# Mutations in a minibinder against an L7Ae-family ribosomal protein

The target was an Alicyclobacillus ribosomal protein of the L7Ae/L30e/S12e/Gadd45 family. The site examined was a mostly helical surface bearing aromatic, aliphatic and charged side chains.

Target sequence: MDDPTEPTPALAASELRTLNNWLGLAMRAGRMRVGSEAALAAVRARQAQLVVLAGDAGANVAKKFRDKCTYYQVPLLRGPDKDMFGRALGRRAVVVAAVLDAAFAERLRRSLLAIYGGEAFDETEGL

Starting minibinder, 84 residues: SSASAVSPEEIDEAMVSVLSRIHEIAARESRGMSPAEKEAFARELEAGLENDPEGAELFRMIRQSENPPEEERLFRARFRVVLQ

Modelled complex:
Amino acid sequence: MDDPTEPTPALAASELRTLNNWLGLAMRAGRMRVGSEAALAAVRARQAQLVVLAGDAGANVAKKFRDKCTYYQVPLLRGPDKDMFGRALGRRAVVVAAVLDAAFAERLRRSLLAIYGGEAFDETEGL
Amino acid sequence: SSASAVSPEEIDEAMVSVLSRIHEIAARESRGMSPAEKEAFARELEAGLENDPEGAELFRMIRQSENPPEEERLFRARFRVVLQ
Repeated sequence: MDDPTEPTPALAASELRTLNNWLGLAMRAGRMRVGSEAALAAVRARQAQLVVLAGDAGANVAKKFRDKCTYYQVPLLRGPDKDMFGRALGRRAVVVAAVLDAAFAERLRRSLLAIYGGEAFDETEGL
Repeated sequence: SSASAVSPEEIDEAMVSVLSRIHEIAARESRGMSPAEKEAFARELEAGLENDPEGAELFRMIRQSENPPEEERLFRARFRVVLQ
């Protein structure tokens, strides 16, 4: 939360580029599970360290993942819209993905909160 | 306390660039290696980063960060993941 000056367009673009590079790396390293079925399986198997939901995901998908991530105590954060999320992962469009590695999840969580201001989906917030 | 600590954003950009190159090298060069061979390969790559201009710059940034031990811990954890 260091925003002592309003972000410039160049700084915001740099943050998005860095986020996309981390997402792409996590995907190429085999630490992402993409799509509703694969992400749910990872959550139920207690392999998911973070679930990222596209900013324009439908209400039904959002509720499903909110309920499951609450039950399994997995952080759930807002990410890019479906098209941007897909591009970062080398796909067409992505509604949801699970991150399987804690060190990558830690970095992604910081970026996602900083850029999207998404809900912190821990047990104490808006669940 | 450093008078001019390297920002987390600068480190993050440099780190993901280095780790992406490491992953590409590992994906190409370590295919078919046993776990023991991959561990030896990982040690060689890590040692070689000090001589790589981009790796050396990342290590300099980490040393000049607000929390060098934490940034080094994060780098090493992620380094091991991208080698697998």

All structures and binding effects described here were computed, and none was measured experimentally. Each step mutated the parent sequence, meaning the best design up to that point, and was compared with it. The starting design could not be placed reliably on the target, so its residues had no assignable contacts.

## Binder helix 1 and the end of helix 4

Step 1 introduced S20→M in binder helix 1, replacing a small polar side chain with a longer nonpolar one. The variant was predicted to bind more weakly. Its position on the target remained uncertain, leaving no contacts to explain the result.

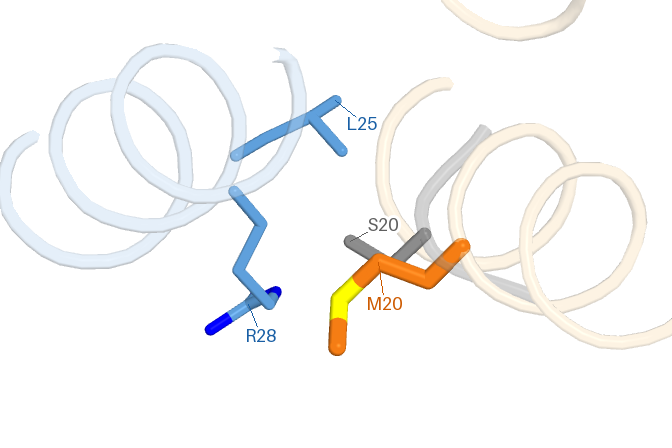
S20→M near target L25 and R28, with the old side chain in gray, the new one in orange and target residues in blue. Throughout, dashed lines are the polar contacts of just the one model drawn; the text counts only contacts that most of the models share.

Step 2, D12→M/V16→Q, removed a negative charge from helix 1 and made the next turn more polar. The modelled interaction got weaker. Again no dependable binding mode emerged, and neither mutation could be singled out.

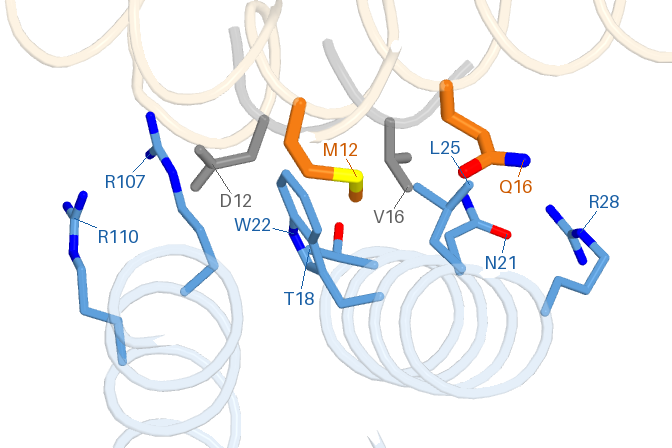
D12→M/V16→Q with target residues including N21, W22, L25, R107 and R110.

In step 3, E9→K/D12→Y replaced two helix 1 acids with a basic and an aromatic residue. Predicted binding weakened, and the placement stayed unresolved. A more positive helix may have been a poor match for the site's arginines.

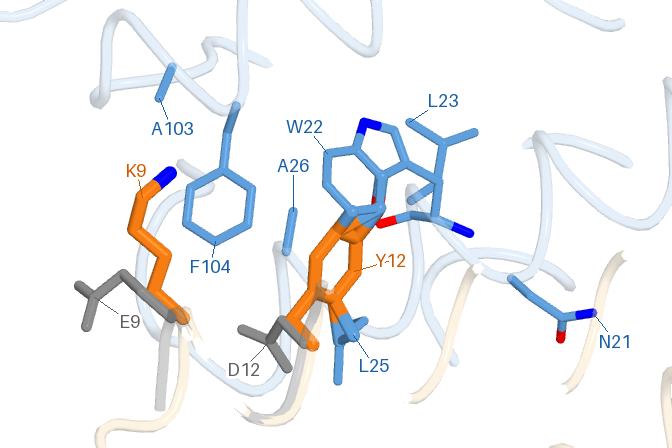
E9→K/D12→Y near target W22, L25 and F104, with the old binder superimposed on the new pose.

Step 4 made the same helix more hydrophobic through E13→I/V16→M. The modelled interface deteriorated, and the complex was too uncertain to show why. The starting design remained the parent sequence.

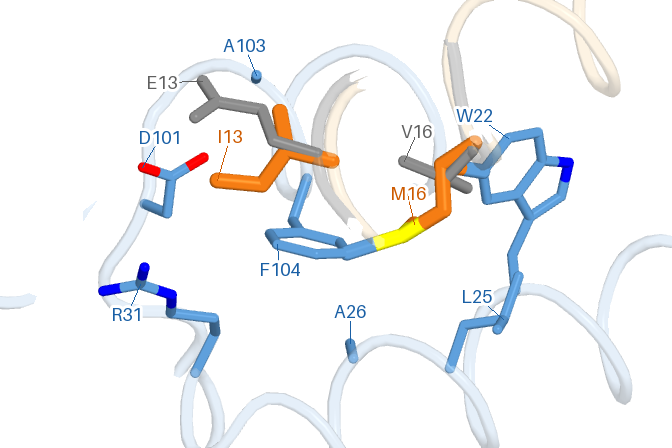
E13→I/V16→M near target W22, L25 and F104, with the old binder overlaid on the new pose.

Step 5, V81→I/V82→I, added one carbon to each of two neighboring side chains in helix 4. The variant was predicted to bind more tightly and became the parent sequence. It took up a well-defined position, with binder I81 against target R31, D101 and F104, and its backbone hydrogen-bonded to R31. Binder I82 met target L25, A29 and F104. The larger side chains probably filled this partly hydrophobic patch better, although their contributions were not separated.

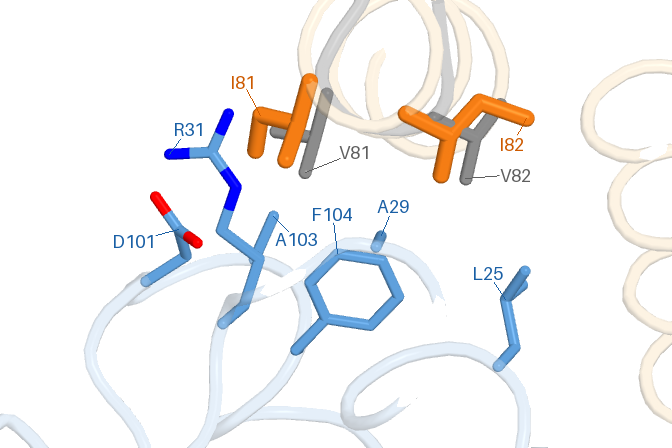
V81→I/V82→I among target L25, A29, R31, D101, A103 and F104.

## The surface around target L25 and R28

Step 6 combined V16→N/A27→E. Binder V16 had rested against target N21, W22 and L25, whereas binder A27 had no persistent partner. The modelled interaction became weaker. The binder lost its defined placement, possibly because polar asparagine was ill suited to covering tryptophan and leucine, though the added glutamate may also have contributed.

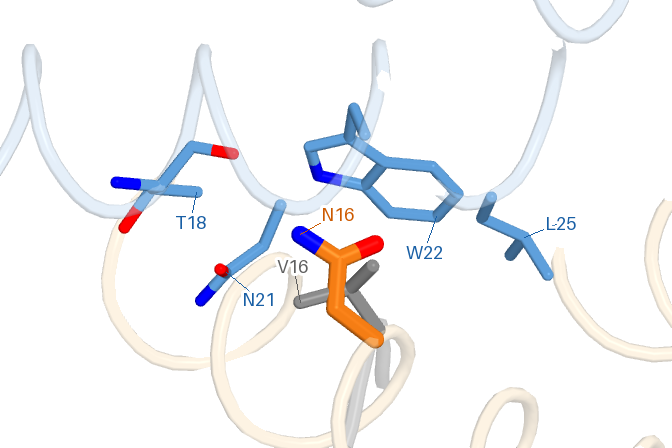
V16→N near target N21, W22 and L25, with the variant superimposed on the parent's pose.

In step 7, H23→S removed a helix 1 ring that had lain against target L25, R28 and A29. The design was predicted to bind more weakly and could no longer be positioned with confidence. Serine was probably too small to cover the same surface.

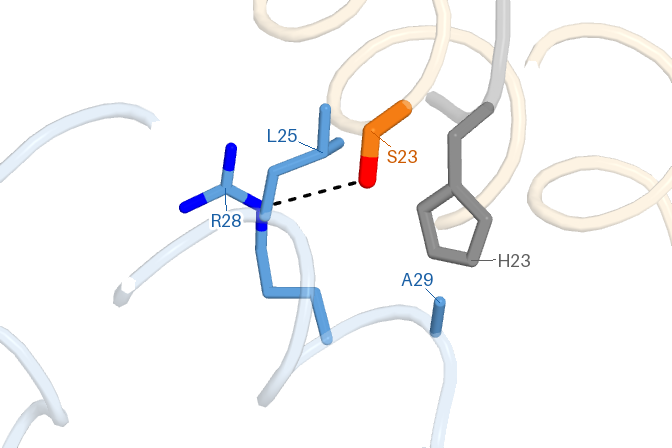
H23→S beside target L25, R28 and A29.

Step 8 made S20→M/I62→M. Binder S20 had hydrogen-bonded to target R28, while I62, in binder helix 3, made no lasting target contact. The modelled interface deteriorated sharply, and the binding mode became uncertain. Loss of the serine hydroxyl was a plausible cause, but an effect of M62 on the binder's own packing could not be excluded.

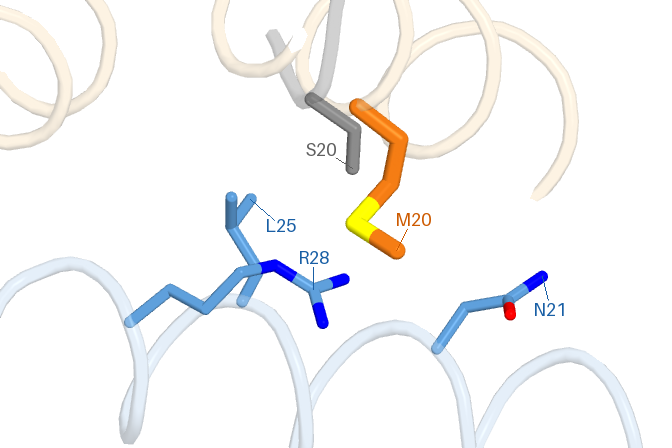
S20→M alongside target N21, L25 and R28.

Step 9, L19→D/I82→N, changed both contacting helices. Binder L19 had touched target W22 and L25, and binder I82 had touched target L25, A29 and F104. Predicted binding was much weaker, and no reliable complex formed. Burying charged or polar groups on this nonpolar surface would probably cost them their hydration with little in return.

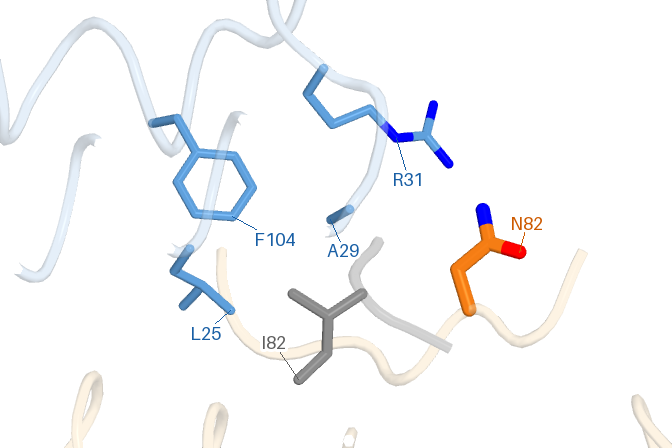
I82→N near target L25, A29, R31 and F104, with the variant overlaid on the parent's pose.

## Target W22 and the flanking arginines

Step 10 introduced I22→V/R78→E. Binder I22 had no consistent target contact. Binder R78, in helix 4, had lain against target W22, hydrogen-bonded to the backbone of target A103 and formed a salt bridge with target E106. The modelled interaction got much stronger, and both mutations were carried forward.

Binder E78 now contacted target W22 and A103 and formed a salt bridge with target R107, while binder V22 still lacked a steady partner. Among other shifts, binder E71 gained a salt bridge to target R110, and the backbone of binder D12 a hydrogen bond to target W22. Charge reversal beside the target arginines was the likeliest explanation, although it was not tested alone.

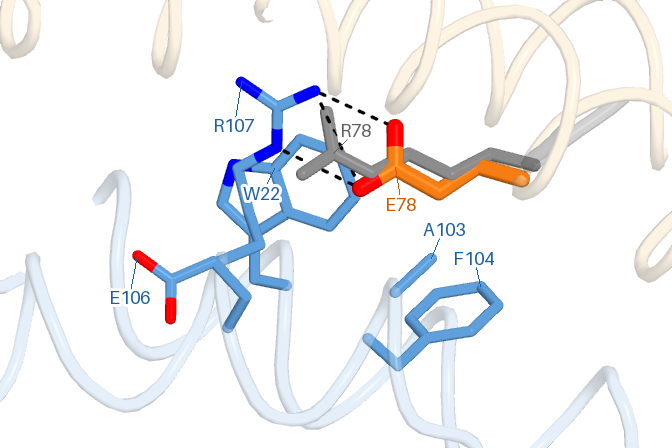
R78→E among target W22, A103, F104, E106 and R107.

Step 11 tested S20→D, at a serine that now only grazed target L25 and R28. The variant was predicted to bind more weakly. Binder D20 did form a salt bridge with target R28, so the contacts did not explain the loss. A new charge pair need not repay the cost of shedding water.

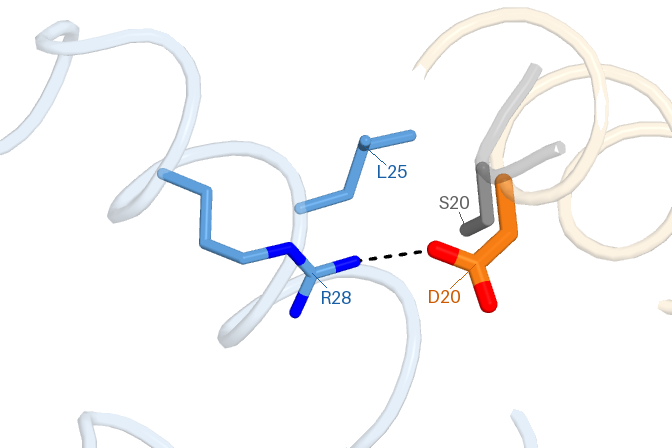
S20→D next to target L25 and R28.

Step 12, V16→F/H23→Y, enlarged two helix 1 residues. The valine had contacted target N21, W22 and L25, and the histidine target L25 and R28. The modelled interface deteriorated markedly. Both new rings kept those partners, and the tyrosine added a hydrogen bond to the backbone of target R28. However, the salt bridges from binder D12 to target R110 and from binder E71 to target R107 disappeared, suggesting that the extra bulk shifted the binder.

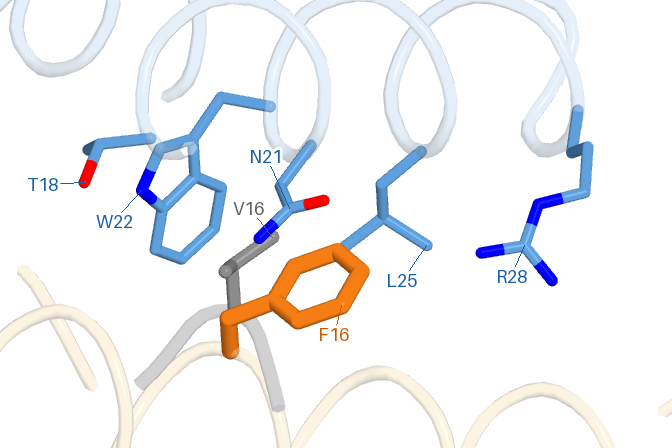
V16→F with target T18, N21, W22, L25 and R28.

In step 13, D12→E lengthened an acid that had paired with target R107 and R110 and hydrogen-bonded through its backbone to target W22. Predicted binding was essentially unchanged, and the parent sequence was retained. Binder E12 kept the W22 bond and R107 bridge but lost R110. New packing against R107 may have compensated.

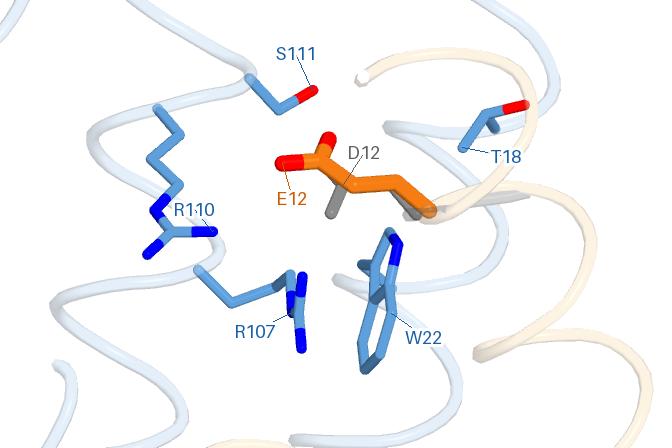
D12→E near target residues including W22, R107 and R110.

## Aliphatic contacts of binder helices 1 and 4

Step 14 made L74→I/I82→V in helix 4. Binder L74 had sat against target A103, E106 and R107, and binder I82 against target L25 and F104. The modelled interaction got much weaker. Binder I74 reached only R107, while the smaller V82 kept its partners. Branching closer to the backbone may have spoiled the fit at position 74, but the lost bulk at 82 could also have mattered.

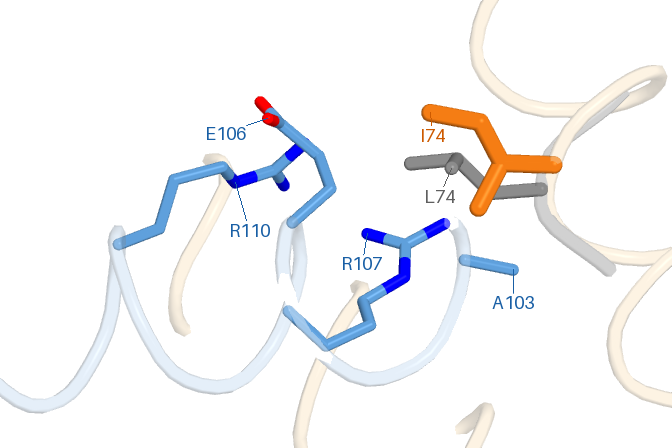
L74→I facing target A103, E106, R107 and R110.

Step 15 paired V16→E/Q84→N. The valine had covered target N21, W22 and L25, and the binder's C-terminal glutamine had hydrogen-bonded to target R31. The design was predicted to bind far more weakly. Binder E16 lost contact with L25, and the shorter N84 merely brushed R31. Both the charge on a nonpolar patch and the missing hydrogen bond were plausible causes.

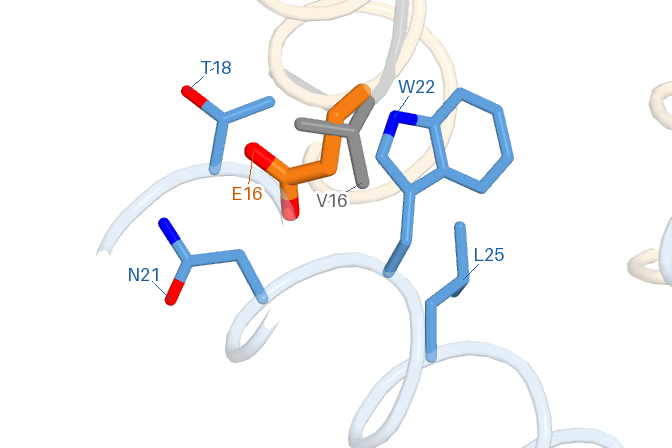
V16→E beside target T18, N21, W22 and L25.

In step 16, P8→E/V16→I replaced a proline in light contact with target R110 and the same valine over target N21, W22 and L25. A large deterioration of the modelled interface followed. Binder E8 found no stable partner, and binder I16 traded target L25 for T18. Binder D12 lost its backbone bond to target W22 and its bridge to R110, and binder H23 left target L25. Either mutation could have altered how helix 1 was seated.

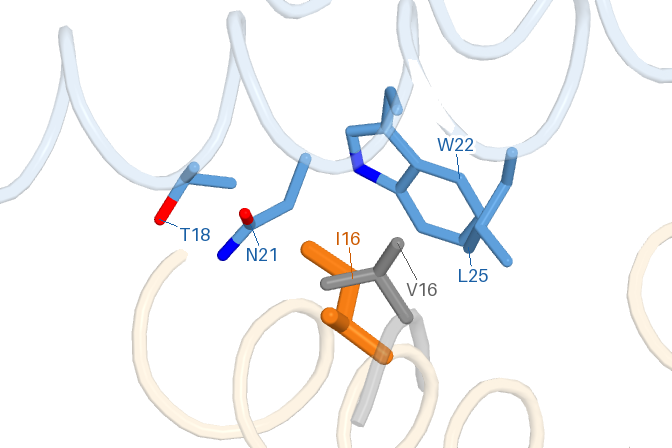
V16→I with target T18, N21, W22 and L25.

## The polar rim near target S14, R107 and R110

Step 17, E13→Q/E71→M, neutralized two binder acids. E13 had only skimmed target S14 and T18, whereas E71 had formed salt bridges with target R107 and R110. Predicted binding fell steeply. Binder Q13 hydrogen-bonded to target T18, but binder M71 made no sustained contact, pointing to the lost charge pairing as the likelier cause.

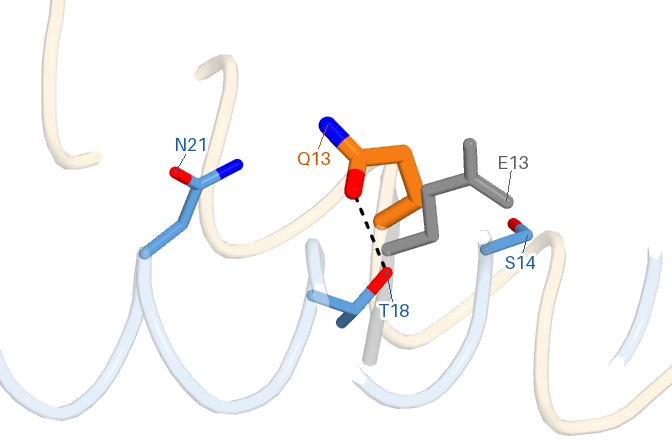
E13→Q near target S14, T18 and N21.

In step 18, F75→Y added a hydroxyl to a helix 4 ring that had made only marginal contact with target R107. The modelled interface improved, and the variant became the parent sequence. Binder Y75 touched R107 just as lightly, so its own contacts did not explain the gain. Elsewhere, binder E13 gained a hydrogen bond to target S14, and binder E9 no longer sat close to the like-charged target E15, suggesting an indirect effect.

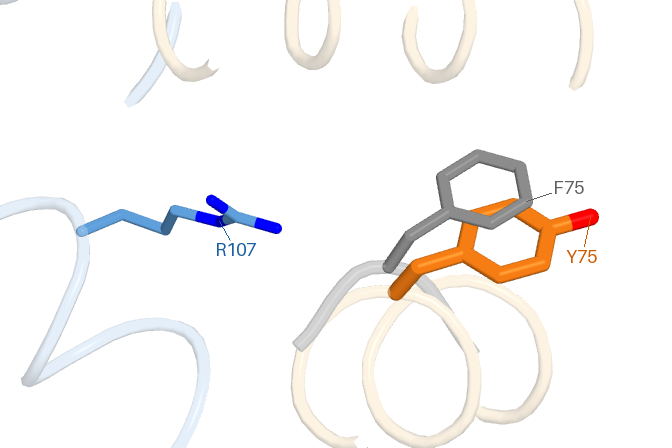
F75→Y beside target R107.

Step 19, E71→D, shortened the binder acid that had bridged target R107 and R110. The variant was predicted to bind much more weakly. Binder D71 paired only with R110, binder E78 lost its packing against target R107, and binder E13 lost its bond to target S14. With the charge unchanged, glutamate's longer reach was probably what mattered.

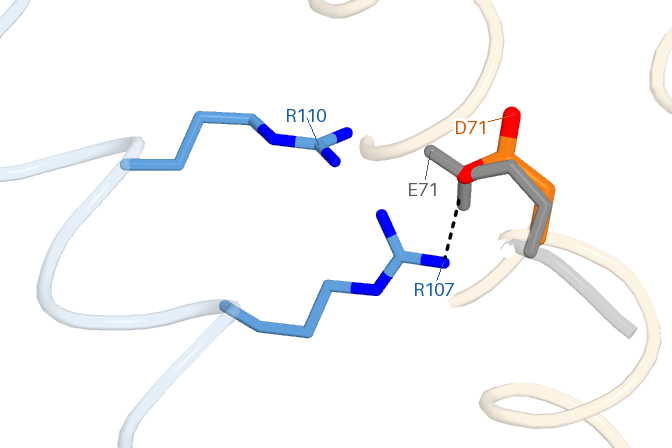
E71→D facing target R107 and R110.

## The interface as a whole

The best design came from step 18 and carried I22→V/F75→Y/R78→E/V81→I/V82→I. It had a confidently modelled interface and was predicted to bind much more tightly than the starting design.

Final sequence: SSASAVSPEEIDEAMVSVLSRVHEIAARESRGMSPAEKEAFARELEAGLENDPEGAELFRMIRQSENPPEEERLYRAEFRIILQ

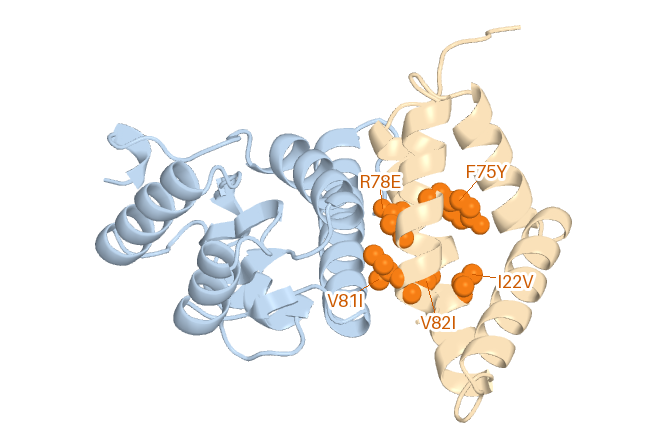
The whole final complex, with the target in pale blue, the binder in pale orange and side chains that differ from the start as orange spheres.

The predictions favored a closely fitted nonpolar center. Binder M15, V16 and L19 covered target W22, binder V16, H23 and I82 met target L25, binder I81 lay against target F104, and binder L74 against target A103 and R107. The preferred side chains were valine at 16, histidine at 23, leucine at 19 and 74, and isoleucine at 81 and 82, although of these only position 23 was tested alone.

Around that center, the predictions favored acids facing target R107 and R110: aspartate or glutamate at binder position 12, the full length of glutamate at 71, and probably glutamate rather than arginine at 78. They also preferred serine at 20 and tyrosine at 75, while binder Q84 supplied a hydrogen bond to target R31.

The changes to avoid, according to these models, were polar or charged groups in the nonpolar center, extra bulk at position 16, a small residue at 23, and removal or shortening of the acid at 71. Even conservative mutations could carry a large predicted cost, and an added hydrogen bond or salt bridge did not ensure tighter predicted binding.